# Reading a Minibinder's Interface with a LytTR Domain

Our target is an HTH LytTR-type domain-containing protein from Siphonobacter, possibly just one domain of it. The site consists mostly of strands and their neighbouring loops.

Target sequence: MYSNPALGAASQKWAVPDGTIPVFDRRIQYVPVDEIIMIEGDGNYTNFSCTNGRRIMVSKTLRDYEKLLGENSPFFRIHKSYLINRRFVQRYDVRGEDCVWLKTGHILSIARRRKHEFDQFMRQHARRN

Starting minibinder, 63 residues: QSKLSEKEFRELVAESAKKVKAEEIEENLKNLREILKRQGFSEKQIERILSFYRREAEEAKAQ

Every structure, gain, loss and tie here is a computational estimate, not a measurement. Each round mutates the running best, initially this design, and only improvements are carried forward.

## The edges of the site

Round 1 tries R38N. Binder R38, in helix 2, hydrogen-bonds to the backbone of target I110 and lies near the similarly charged R112. Is R38N an upgrade over the running best?

Prediction: No, a steep downgrade. N38 finds no lasting contact, and binder N28 stops packing against target I107. Arginine's reach probably outweighs any repulsion.

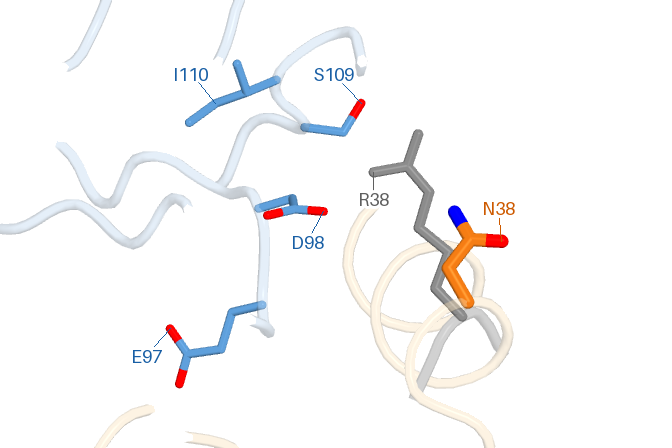
R38N near target E97, D98, S109 and I110, with the old side chain gray, the new orange and target residues blue. Only one of the repeated predictions is pictured each time, with dashes for its possible hydrogen bonds; the text follows the consensus of the predictions, so the two can differ.

Round 2 tries K19N. Binder K19, in helix 1, only grazes target Q90, K103, T104 and G105. Is this variant a weaker or stronger partner?

Prediction: Much weaker, it appears. The binder cannot be placed reliably, which such light contacts do not explain.

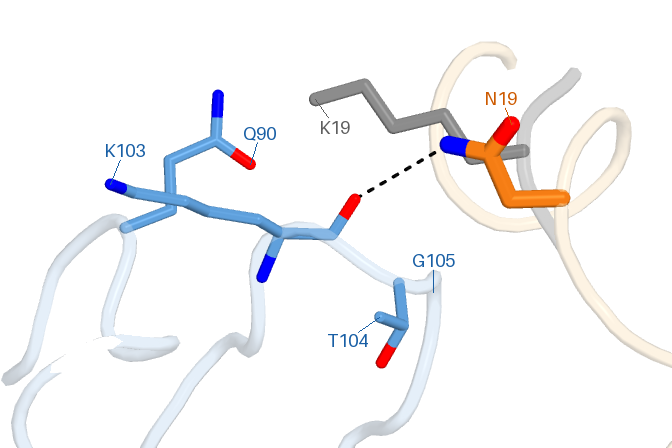
K19N beside target Q90, K103, T104 and G105.

Round 3 tries Y53Q. Binder Y53, in helix 3, brushes target G105 and I107. What does Y53Q do to binding?

Prediction: It weakens binding sharply. No convincing complex emerges. Perhaps the ring supports the binder's own fold, though the contacts cannot tell us.

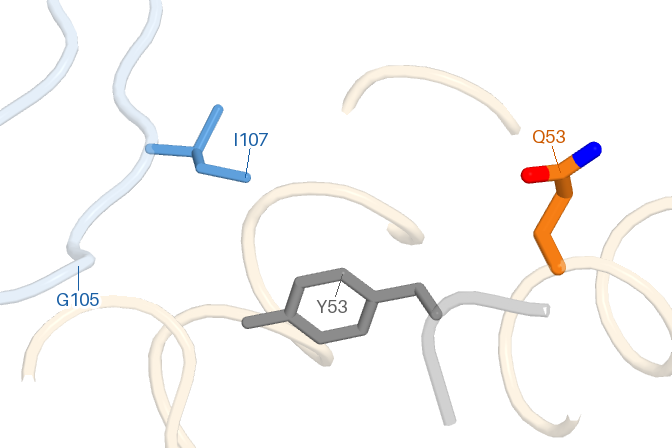
Y53Q overlaid on the earlier pose, near target G105 and I107.

## Around target H106 and E97

Round 4 tries E24D+N28D, both in helix 2. Binder E24 forms a salt bridge with target R55, and hydrogen-bonds to and rests against H106. Binder N28 hydrogen-bonds to the target backbone at G105 and I107 while packing against H106 and I107. Is this a stronger or weaker binder than the running best?

Prediction: Far weaker. Its placement is uncertain, and this round alone cannot separate the mutations.

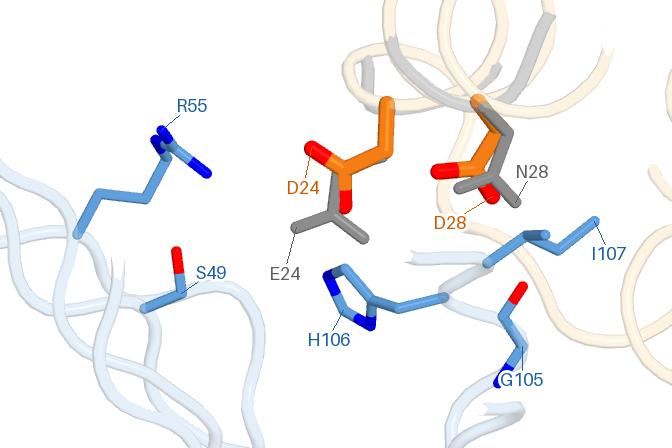
E24D+N28D overlaid on the earlier pose, near target R55, G105, H106 and I107.

Round 5 tries N28D alone, changing the amide that bonds to target G105 and I107. Is this a stronger binder than the running best?

Prediction: No, far weaker. Again there is no dependable pose, so N28D could account for round 4. Aspartate keeps asparagine's shape, but its charged side chain cannot donate hydrogen bonds, as this backbone probably requires.

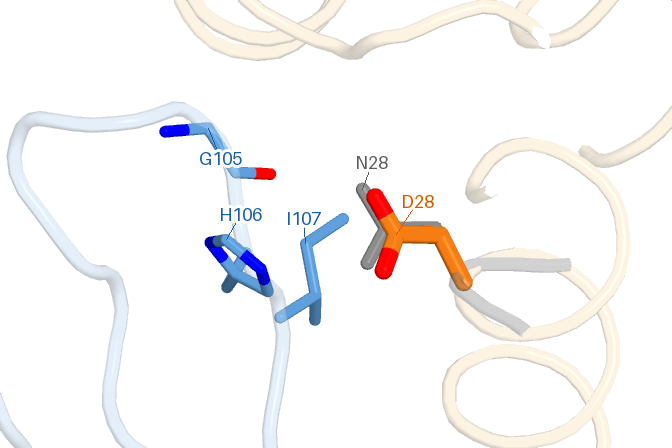
N28D overlaid on the earlier pose, beside target G105, H106 and I107.

Round 6 tries K19N+E24K. Binder K19 skims the target loop around K103, while binder E24 pairs with target R55. Is the combination an upgrade for binding?

Prediction: No, a large downgrade. N19 remains peripheral and K24 puts positive charge beside target R55, although binder E15 gains a hydrogen bond to target Q90. Repulsion plausibly contributes, but K19N already fares badly alone.

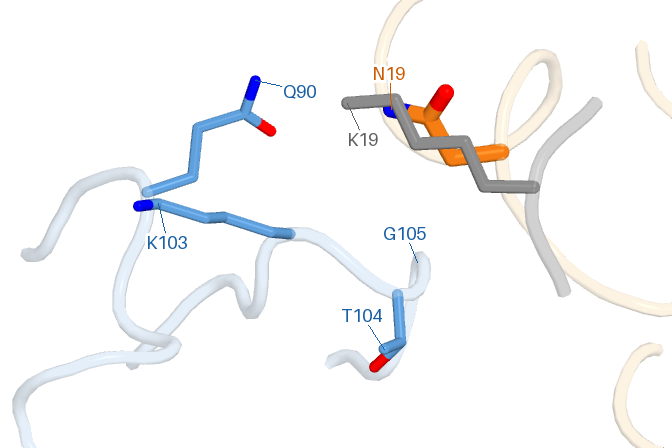
K19N near target Q90, K103, T104 and G105.

Round 7 tries F9S. Binder F9, in helix 1, lies against target E97. Is this variant a weaker or stronger partner?

Prediction: Considerably weaker, it appears. No trustworthy arrangement emerges. Small, polar serine presumably cannot replace the ring's packing surface.

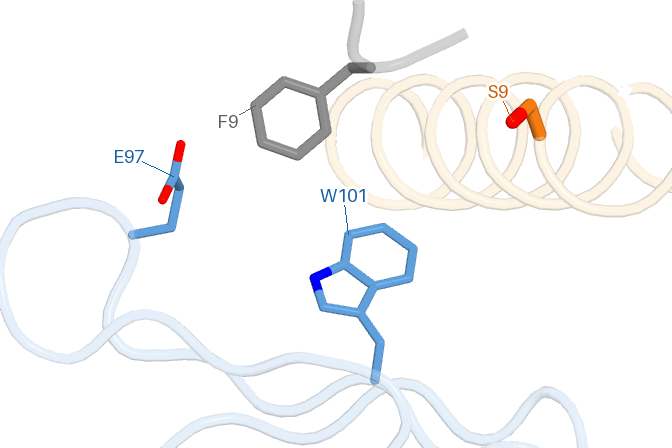
F9S overlaid on the earlier pose, near target E97 and W101.

Round 8 tries E24S+Y53H. Binder E24 engages target R55 and H106, and binder Y53 lightly touches target G105 and I107. What does the pair do to binding?

Prediction: It weakens binding greatly. The binder's position becomes unclear. Removing the acid, replacing the tyrosine, or both could be responsible.

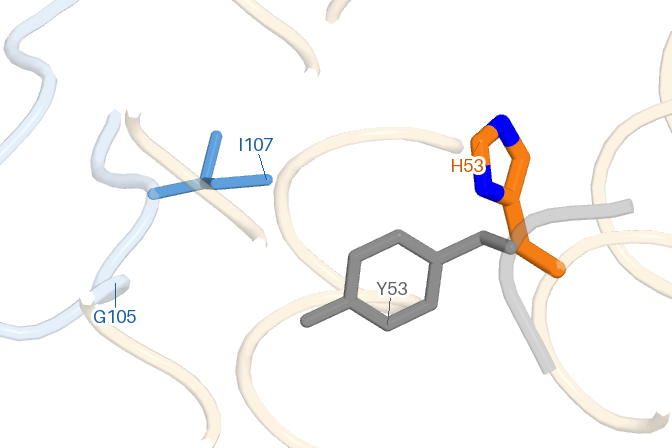
Y53H overlaid on the earlier pose, near target G105 and I107.

## Helix 2 and the loop before it

Round 9 tries E27R+E34V. Binder E27 has no persistent target contact, and binder E34 just reaches target S109. Is this a stronger or weaker binder than the running best?

Prediction: Stronger, and it becomes the running best. R27 forms a salt bridge with target E40, V34 makes no stable contact, and binder R38 is no longer close to target R112. The new charge pair is the likeliest reason, though neither mutation is tested alone.

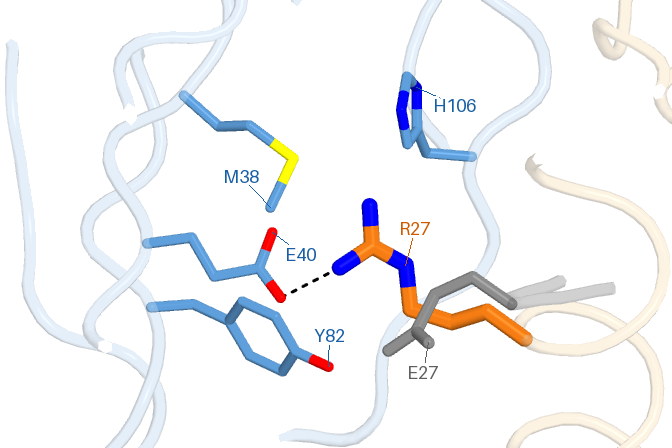
E27R among target M38, E40, Y82 and H106.

Round 10 tries N28D in this new background, where binder N28 still bonds to the backbone of target G105 and I107. Is the variant a stronger binder?

Prediction: No, much weaker. It lacks a reliable pose, so the added salt bridge apparently cannot make up for the amide.

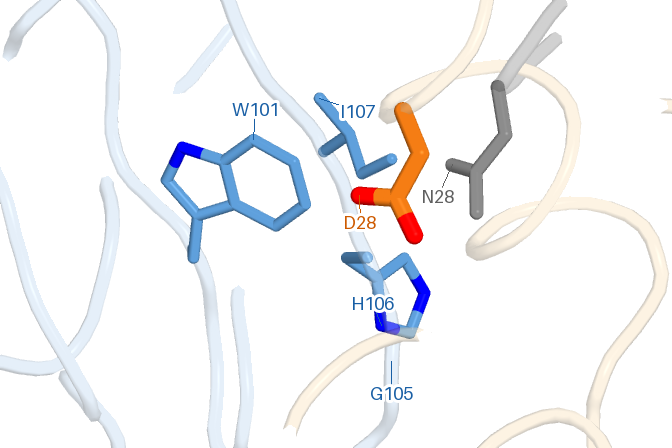
N28D overlaid on the earlier pose, near target W101, G105, H106 and I107.

Round 11 tries V20I. Binder V20, in the loop before helix 2, grazes target T104 and G105. Is V20I an upgrade for binding?

Prediction: No, a sideways move, and it is not kept. I20 packs against target G105 and H106, while binder Y53 loses its packing on target I107. The changes may cancel.

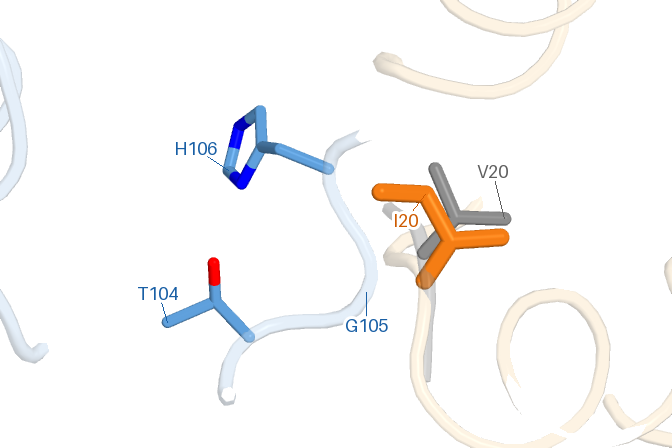
V20I beside target T104, G105 and H106.

Round 12 tries E24D. Binder E24 currently forms a salt bridge with target R55 and leans on H106. Is this variant a weaker or stronger partner?

Prediction: Stronger, it appears, and E24D is carried forward. D24 keeps the salt bridge and hydrogen-bonds to target H106. Binder L4 gains packing on target R91 and E97, binder E15 bonds to target Q90, and binder L12 leaves target R91. The shorter acid may seat the binder better, which further implicates N28D in round 4.

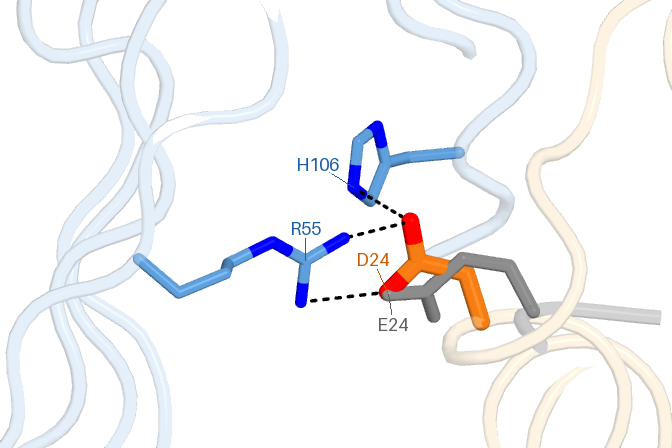
E24D beside target R55 and H106.

Round 13 tries N28D alongside binder D24 and R27. Binder N28 still holds the backbone of target G105 and I107. What does the mutation do to binding here?

Prediction: It weakens binding severely. D28 makes no lasting contact. Binder E15 and N31 lose hydrogen bonds to target Q90 and I107 respectively, although binder L32 gains packing on that isoleucine. The missing donor again seems the likely cause.

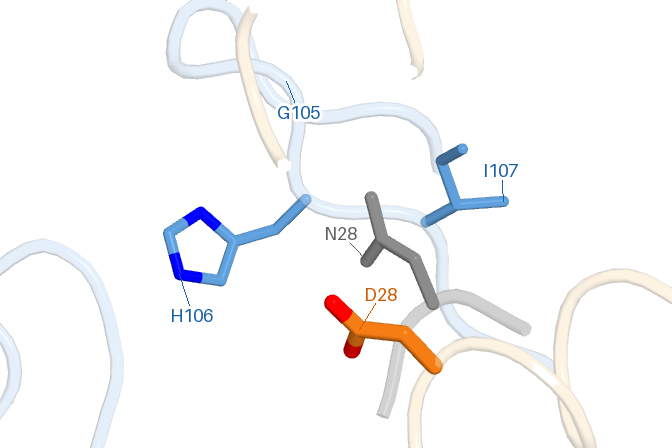
N28D beside target G105, H106 and I107.

Round 14 tries R27N. Besides its salt bridge, binder R27 packs against target M38, E40 and Y82, hydrogen-bonds to H106 and lies near positive R55. Is this variant a stronger or weaker binder?

Prediction: Weaker. N27 scarcely reaches target E40, and binder L4 and F9 lose packing contacts. This suggests that arginine's length and charge contribute to the gain in round 9.

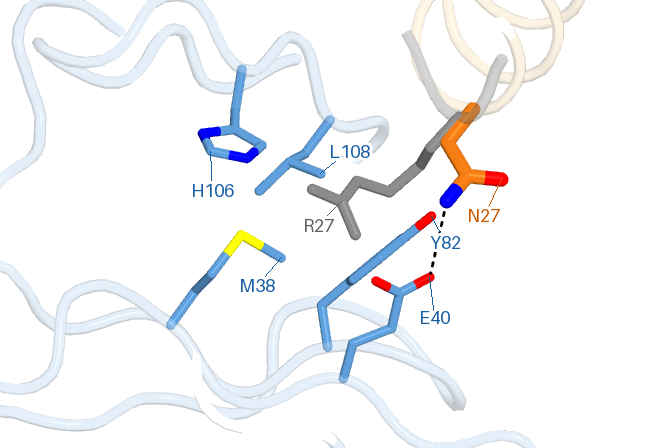
R27N among target M38, E40, Y82, H106 and L108.

Round 15 tries V20I with binder D24 now present. Binder V20 still only brushes target T104 and G105. Is this a stronger binder than the running best?

Prediction: Yes, stronger, and V20I is kept. I20 again packs against target G105 and H106, while binder L4 loses packing on target E97 and binder N31 its bond to target I107. Only E24D distinguishes this from round 11, so the extra bulk may pay off only with the shorter acid. The contacts do not show why.

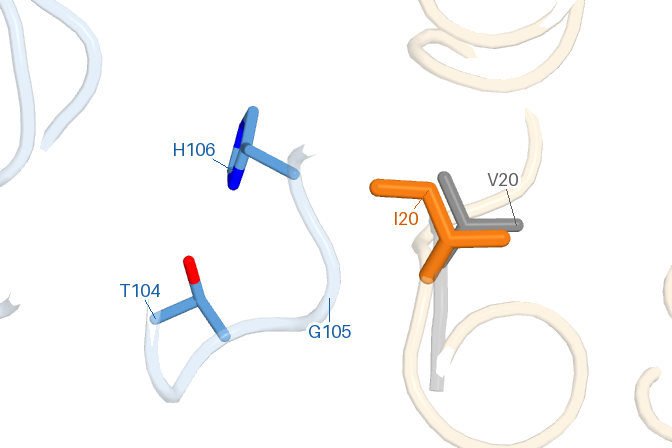
V20I near target T104, G105 and H106.

## The binder's N-terminal end and the centre of the site

Round 16 tries L4H. Binder L4, in the opening loop, makes glancing contact with target E97. Is L4H an upgrade for binding?

Prediction: No, a sideways move, so leucine stays. H4 hydrogen-bonds to target E97, while binder K21 loses its packing on target G53. A bond at the rim probably gains little over bonding to water.

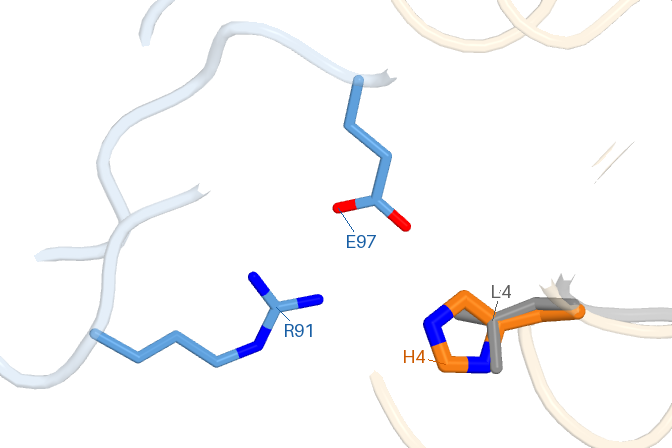
L4H beside target R91 and E97.

Round 17 tries F9W+N28H. Binder F9 rests on target E97 and W101, and binder N28 bonds to the backbone of target G105 and I107. Is this variant a weaker or stronger partner?

Prediction: Far weaker, it appears. W9 keeps the same partners, while H28 retains its packing and the bond to target I107 but loses that to G105. Among other shifts, binder V13, K19 and R27 lose contacts as L4, I35 and Q39 gain them. Histidine may fit this backbone poorly, but tryptophan could share the blame.

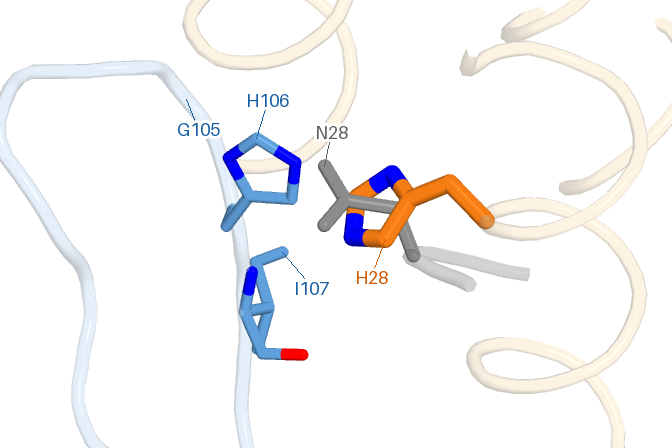
N28H beside target G105, H106 and I107.

## The whole interface

The overall best comes from round 15, carries V20I+E24D+E27R+E34V, and is predicted to bind far better than the start.

Final sequence: QSKLSEKEFRELVAESAKKIKAEDIERNLKNLRVILKRQGFSEKQIERILSFYRREAEEAKAQ

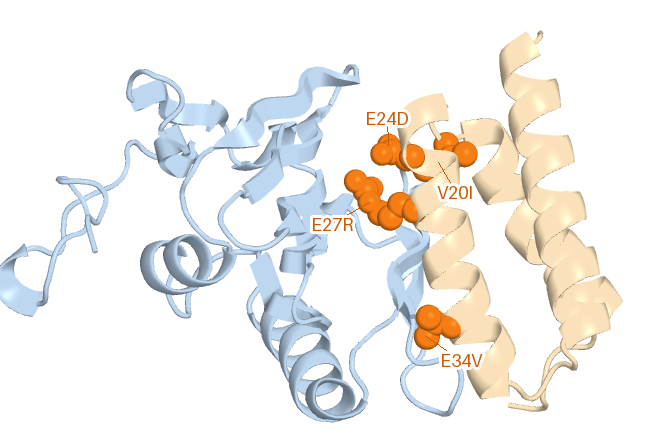
The final complex, with the target pale blue, the binder pale orange and mutated side chains as orange spheres.

So what does this target want? The predictions favor a binder built around the target's G105 to I107 stretch, with a small, neutral amide at binder position 28 bonding to the backbone. Nearby they favor a short acid at 24 for target R55, a long, positive side chain at 27 for target E40 and, alongside D24, isoleucine at 20.

Farther out, they favor an aromatic ring at binder position 9 against target E97 and W101, and arginine at 38 reaching the target backbone. Binder L12 and V13 also cover target W101, and binder S16 and N31 add hydrogen bonds, though these positions are untested and V34's own contribution is unknown.

The predictions argue against aspartate at binder position 28, serine at 9, asparagine at 27 or 38 and, less certainly, positive charge at 24. They also favor keeping binder K19 and Y53, which seem to matter more than their light initial contacts suggest.